The target is the small subunit of bacterial acetolactate synthase.

Target sequence: MKKLYTISAFTENSPGVLHRITVMFTRRKINIESLTVSETEKEGTSRFTIVVKVEENLVRTIVKQINRIIEVKAVYAYLDEDLVFKEIAFIRVKSSTPEDRSRVEQHAHWYGAKVVYAEPGSLVLETTGTSDEIKSLLRLLEAHGVEEFIQSGRIAIAKHKNGTPDRRPVITAESEVLS

Starting binder sequence: GLENIAYSMAEVAAMAIKEGMSFEEARRGFLEDLEVAMRVLRKNGVSEKEVEDFREFAMEQLEKLREAVKRANQ

Folding the sequences together gives this model.
């Protein structure tokens, strides 16, 4: 059964690391749902956050393969229940009449989105949330005409650093010992 | 108010039906959207009473859509 996994890989900042990580997915014909690369609180270390929908056996294999990359310091795979996660999006929406504009602004209000730019006939909204929360707003706005939709990759932080739950979907390869 | 969210959700479902979706498929999508909307409203400080009132109003709009589709198919 396929599940949504978030893979966090911590790497040295080095040319070619991104290519070598993404090849693990491409050669298996796995669609990457989201990919984000960012600095961390530790100088010289980058974090890759990669979202895929695959079976558990496959994510275990991928984690092991990523861990073999010399620049990779640690790799983890998480289920959504173990994470705090969000994305940011911009949505450009037609607002052809004052009534259209009022309805768009009401949807933004209730979803906690902001109007960040306005021009005659359209609004740009900024929203943050999970992918389904962003898509829920997007669907409400489709009736007005969505001219442009831009969505970030996922950022995520683990809820439990020490791994105290007895059910652990987290897959770790950082402590593998050579035999 | 929150009524406009429910009206918009019903409009989305109605448009999907006009494009060839069965009522039952549209209803399933509507219910999924309703669950997400309720979660978003809670996160944005809407009281549990107001969220439940919203759910009931949205279900009323879905029932009105079902009746309209039934009449159109006679």
């Amino acid at each position: 059964m396929k599940k949504l996994y978030t893979i966090s890989a911590f790497t040295e900042n080095s040319p070619g690391v991104l290519h070598r990580i993404t090849v693990m997915f491409t050669r298996r014909k796995i669609n990457i749902e989201s990919l984000t690369v960012s600095e961390t609180e530790k100088e010289g270390t980058s974090r890759f956050t990669i979202v895929v929908k695959v079976e558990e056996n496959l994510v275990r294999t991928i984690v092991k393969q990523i861990n073999r990359i010399i620049e990779v310091k640690a790799v983890y795979a998480y289920l959504d229940e173990d994470l705090v996660f969000k994305e940011i999006a911009f949505i450009r929406v037609k607002s052809s009449t004052p009534e259209d504009r009022s309805r768009v602004e009401q949807h933004a209000h209730w979803y906690g989105a902001k109007v960040v730019y306005a021009e005659p006939g359209s609004l740009v909204l900024e929203t943050t949330g999970t992918s389904d929360e962003i898509k829920s707003l997007l669907r409400l706005l489709e009736a007005h005409g969505v001219e442009e939709f831009i969505q970030s990759g996922r950022i995520a932080i683990a809820k439990h650093k020490n791994g105290t739950p007895d059910r652990r979907p987290v897959i770790t390869a950082e402590s593998e010992v050579l035999s | 108010g929150l009524e406009n969210i429910a009206y918009s959700m019903a409009e989305v479902a109605a448009m999907a039906i006009k494009e060839g979706m069965s009522f039952e498929e549209a209803r399933r999508g509507f219910l999924e959207d309703l669950e997400v909307a309720m979660r978003v409203l809670r996160k944005n400080g809407v009281s549990e009473k107001e969220v439940e009132d919203f759910r009931e109003f949205a279900m009323e709009q879905l029932e009105k859509l079902r009746e309209a589709v039934k009449r159109a198919n006679q």

All structures and binding effects described here are predicted by computation rather than measured in an experiment.

## Mutant 1

Problem: What happens when the starting binder takes the swaps V40K and N44V, both in its second helix?

Solution: Predicted binding is much weaker. Originally, V40 rests against target Y111 and E133, while N44 hydrogen bonds to the backbone of target W110 and Y111. The mutant cannot be placed reliably, so any explanation is an inference: lysine may fit poorly beside the aromatic ring, and a valine side chain cannot form hydrogen bonds. The start remains the running best.

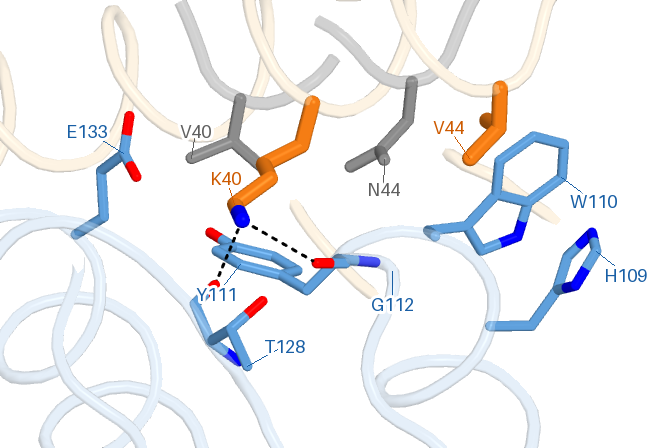
V40K and N44V near target W110, Y111 and E133, with old side chains in gray, new ones in orange and target residues in blue. Each close-up shows one of several predicted models, with close polar atoms joined by dashes; the text follows the consensus of the predictions, so the two can differ.

## Mutant 2

Problem: How does the binder respond to D33E in the second helix and V46I in the following loop?

Solution: It is predicted to bind more weakly. E33 keeps the salt bridge to target R139 and adds a hydrogen bond to target S136, but loses the packing that D33 has against R139. I46 lies against target W110, as valine does. Both swaps preserve chemistry, so the extra size may fit less well at either site.

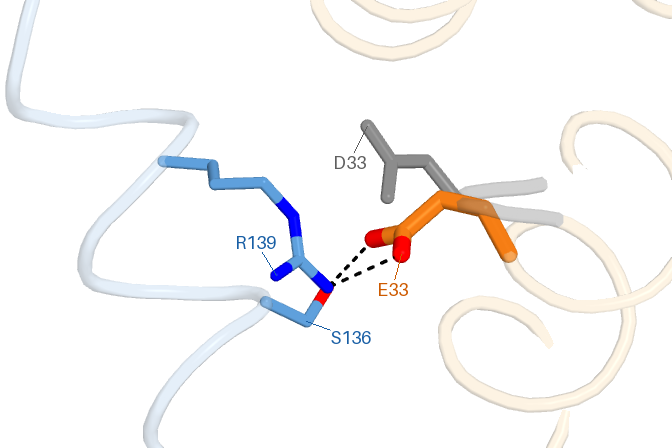
D33E beside target S136 and R139.

## Mutant 3

Problem: What is the effect of M9Q in the binder's first helix together with D33I?

Solution: Weaker binding is predicted, and the binder's placement becomes uncertain. M9 only grazes target L140, whereas D33 forms a salt bridge with target R139. Isoleucine cannot make that polar contact, a plausible cost, although a polar glutamine near L140 could also contribute.

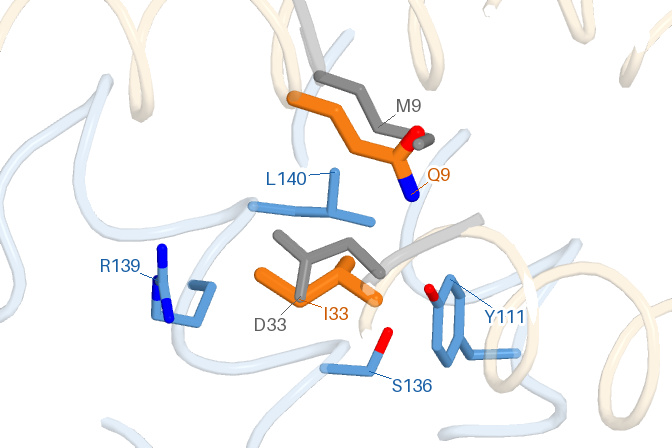
D33I and M9Q with target Y111, S136, R139 and L140.

## Mutant 4

Problem: The binder takes I5M in its first helix and V36I in its second. How does it compare with the start?

Solution: Predicted binding is stronger. I5 touches target W110 and L140, and the longer, flexible M5 also reaches target H107 and Y111, apparently filling this largely aromatic patch better. I36 meets target D132, E133 and S136, just as valine does. Elsewhere, binder E11 and V12 come to rest on target A143. Both swaps carry forward into the running best.

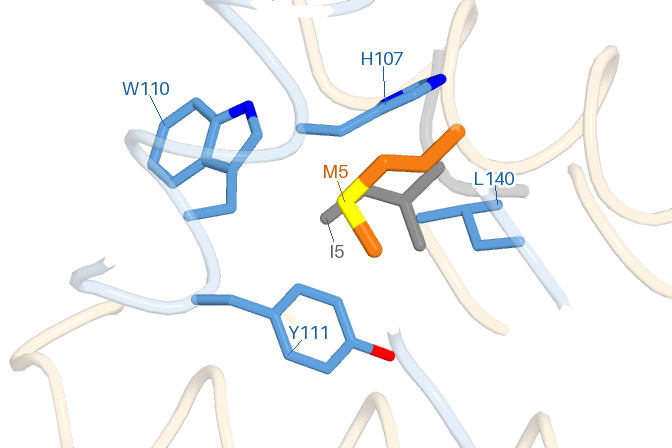
I5M among target H107, W110, Y111 and L140.

## Mutant 5

Problem: What follows from E11M in the binder's first helix, combined with the reversal I36V?

Solution: Predicted binding is essentially unchanged, and neither swap is kept. M11 sits against target A143 as glutamate does. V36 holds on to target E133 and S136 but loses D132. This tolerance hints that M5 matters more than I36 in the previous gain, though E11M could be masking a loss.

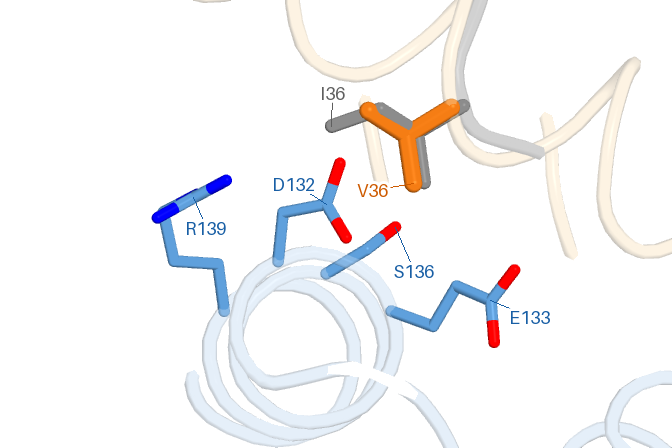
I36V beside target D132, E133, S136 and R139.

## Mutant 6

Problem: How does the running best fare with G1M at its N-terminus and N44Y in its second helix?

Solution: The mutant's predicted binding is weaker. G1 brushes target Q106 and W110, while M1 makes a backbone hydrogen bond to Q106. Y44 leans on target Y111 and G112 but gives up asparagine's hydrogen bond to the W110 backbone. That polar link may be worth more than the added aromatic packing.

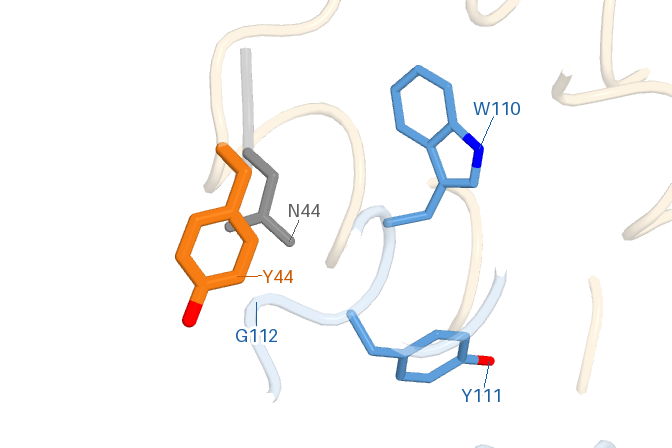
N44Y with target W110, Y111 and G112.

## Mutant 7

Problem: What do M5Y and N44K, one in each of the binder's first two helices, do?

Solution: They make predicted binding far weaker, leaving no dependable model of the complex. A rigid tyrosine may not fit where M5 nestles among target H107, W110, Y111 and L140. Lysine may also be too long to reproduce the hydrogen bond from N44 to the target backbone. Either swap could be responsible.

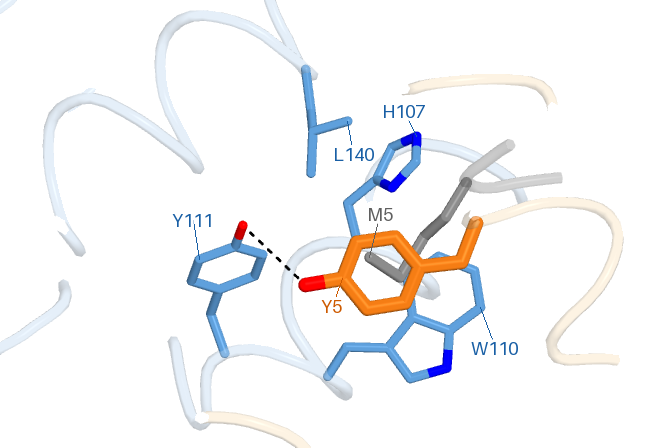
M5Y amid target H107, W110, Y111 and L140.

## Mutant 8

Problem: Suppose the binder instead takes M5Q with the loop swap V46R. What results?

Solution: Binding is predicted to be much weaker. In the running best, M5 and V46 both lay nonpolar surface against target W110. Glutamine is close to methionine in length but polar, and arginine is large and charged, so both probably suit this patch poorly. The mutant's position is too uncertain to confirm that.

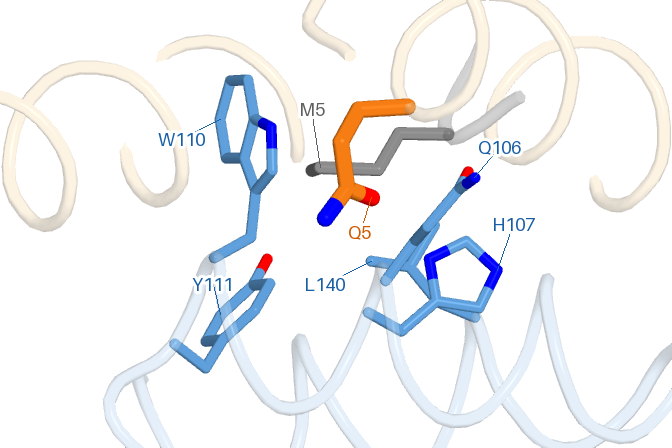
M5Q near target H107, W110, Y111 and L140.

## Mutant 9

Problem: How do L2S in the binder's first helix and R39E in its second affect the prediction?

Solution: Far weaker binding is predicted, with no trustworthy bound arrangement. L2 normally covers part of target W110, and R39 forms salt bridges with target D132 and E133. Serine offers the ring little surface, and glutamate would bring negative charge to an acidic patch, so both helices may suffer.

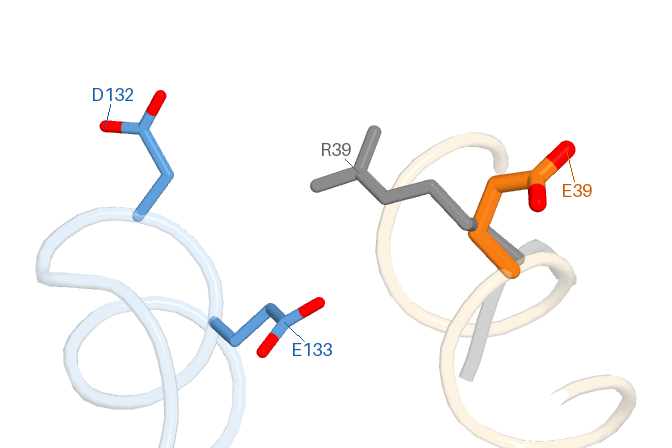
R39E opposite target D132 and E133.

## Mutant 10

Problem: What about L2H paired with A37G, which lies within the binder's second helix?

Solution: Predicted binding is again much weaker, and the new contacts cannot be assigned with confidence. Histidine is more polar than the leucine it replaces against target W110. A37 only skims target Y111 and S136, but glycine could loosen the helix that presents the neighboring interface residues.

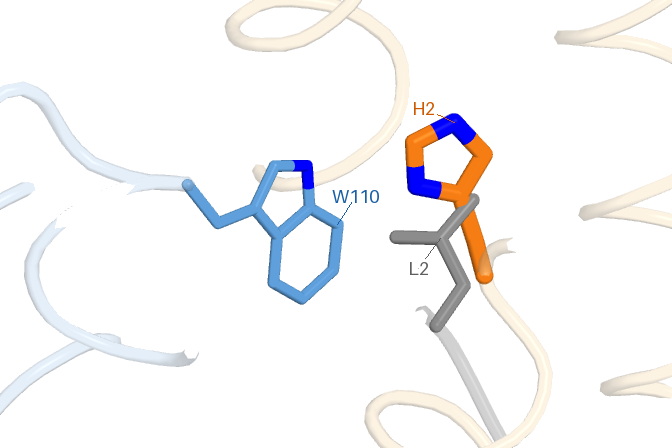
L2H next to target W110.

## Mutant 11

Problem: R39E now comes with K43R, a turn further along the binder's second helix. What is the outcome?

Solution: The pair weakens predicted binding. The salt bridges from R39 to target D132 and E133 vanish, and E39 finds no lasting partner. R43 behaves like lysine, pairing with E133 while lying near the like-charged target K86. The contacts therefore point to the charge reversal as the likelier cause.

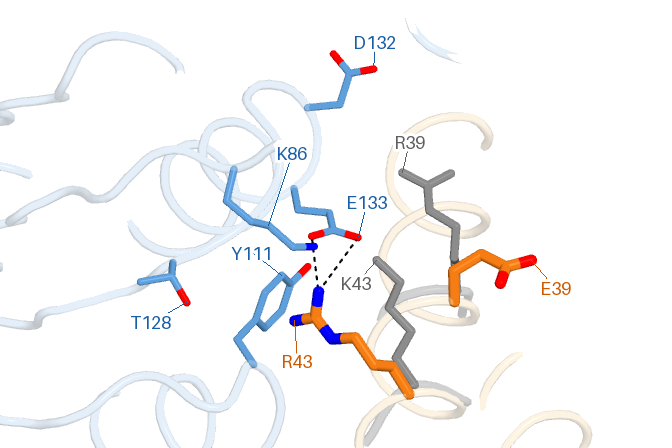
K43R and R39E with target K86, D132 and E133.

## Mutant 12

Problem: What happens with S8T in the binder's first helix and D33Q in its second?

Solution: Predicted binding is much stronger. T8 keeps serine's hydrogen bond to target H107, adds one to target R103, and packs against target H107 and L140, plausibly helped by its extra methyl group. Q33 gives up the salt bridge to target R139 but still lies against it, and now packs against target S136 and hydrogen bonds to its side chain and backbone.

Meanwhile, binder M5 loses its packing with H107, and binder E11 with target A143. Neither swap can be credited alone, and both join the running best.

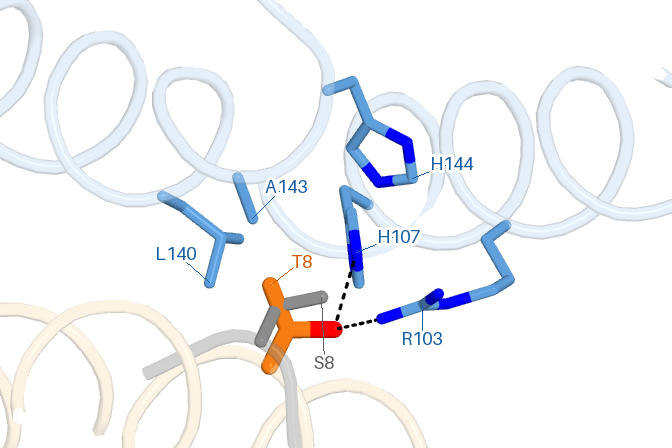
S8T among target R103, H107, L140 and A143.

## Mutant 13

Problem: How does this running best respond to G29A and A37P, both in its second helix?

Solution: Its predicted binding becomes far weaker. The faint contact between G29 and target R139 fades with alanine, while P37 grazes target Y111 and S136 as A37 does. These contacts do not explain so large a loss. Proline lacks a backbone amide hydrogen and may destabilize the helix.

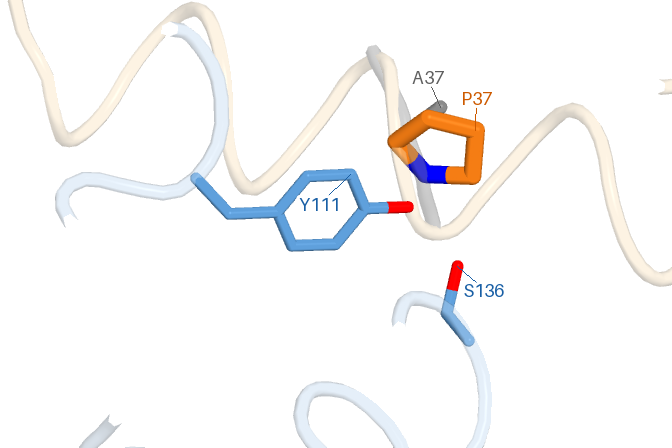
A37P beside target Y111 and S136.

## Mutant 14

Problem: What comes of V12T in the binder's first helix along with A37N?

Solution: The prediction is much weaker binding. V12 rests on target A143, whereas the more polar T12 merely brushes target R139. N37 gains hydrogen bonds to target Y111 and S136, yet these may not repay the cost of stripping water from an amide and fitting it into alanine's space.

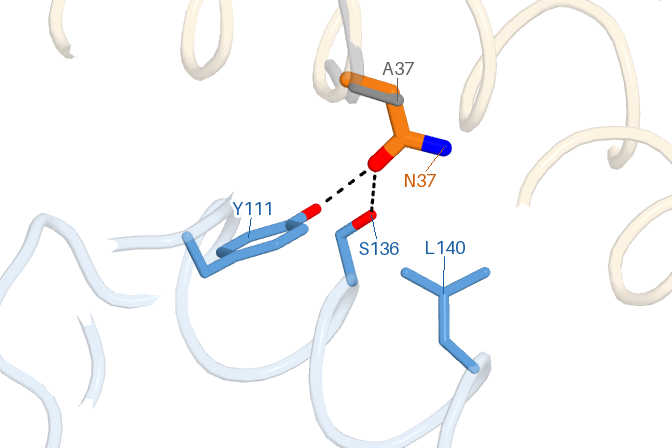
A37N with target Y111, S136 and L140.

## Mutant 15

Problem: Where do the reversal M5I and the second-helix swap G29S leave the binder?

Solution: Predicted binding is weaker than for the running best. I5 still touches target W110 and L140 but no longer reaches target Y111. S29 has no stable target contact, where glycine has a marginal one with R139. This fits the idea that methionine's reach matters, although replacing G29 may carry its own cost.

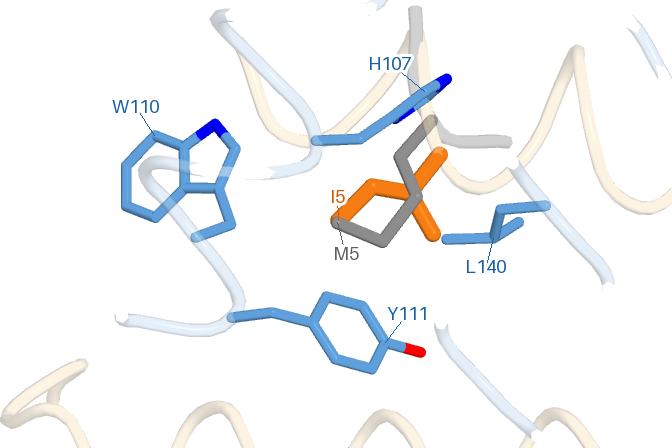
M5I near target H107, W110, Y111 and L140.

## Mutant 16

Problem: What is the effect of M15L in the binder's first helix with R39F in its second?

Solution: Much weaker binding is predicted, without a reliable placement. Phenylalanine cannot replace the salt bridges from R39 to target D132 and E133, and the branched leucine may not meet target A143 as M15 does. Their separate effects are unknown, and neither is kept.

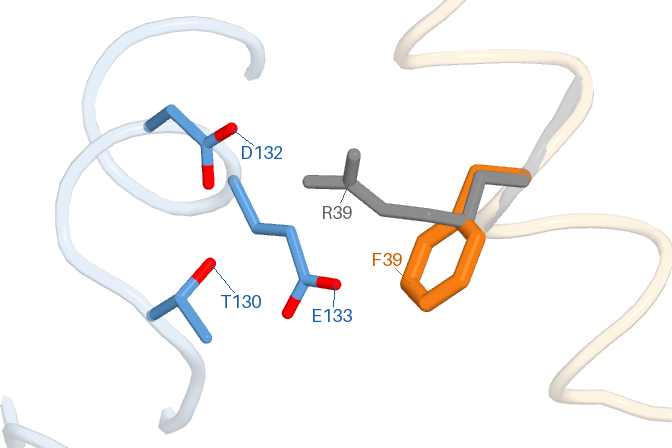
R39F, laid onto the earlier design's pose, near target T130, D132 and E133.

## What the predictions favor

The best design overall is mutant 12, carrying I5M, S8T, D33Q and V36I. Its predicted binding is much stronger than the start's, and its interface is modelled with confidence.

Final binder sequence: GLENMAYTMAEVAAMAIKEGMSFEEARRGFLEQLEIAMRVLRKNGVSEKEVEDFREFAMEQLEKLREAVKRANQ

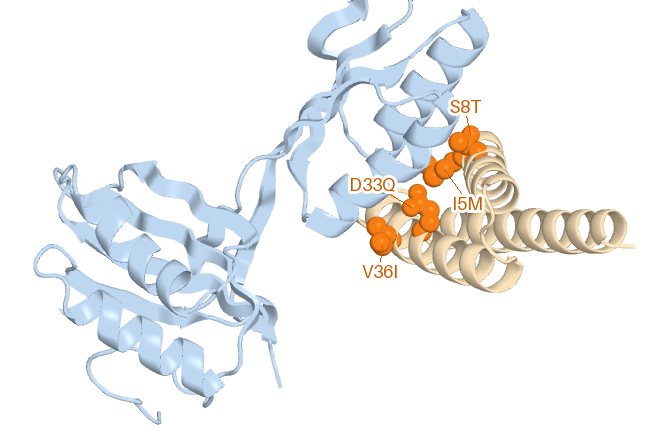
The final complex, with the target in pale blue, the binder in pale orange and side chains that differ from the start as orange spheres.

The predictions favor nonpolar cover for target W110, Y111 and L140. Binder L2, L41 and V46 gather around W110, V40 meets Y111, and a flexible methionine at position 5 spans the patch. Binder V12 and M15 extend the packing to target A143.

Around this core, they favor neutral hydrogen-bonding side chains: threonine at binder position 8 for target R103 and H107, glutamine at 33 for target S136, and asparagine at 44 for the target W110 backbone. Binder N4 also bonds to target Q106, though it is never varied. The acidic target D132 and E133 are matched by positive charge at binder positions 39 and 43, with isoleucine or valine alongside at 36. Binder E11 pairs with target R103 but appears replaceable.

Because the swaps come in pairs, the cautions are inferences. The predictions argue against polar residues at binder positions 2, 5 and 12, positive charge at 40 and 46, and replacing R39 or N44. They also favor leaving G29 and A37 alone, even though both hardly touch the target.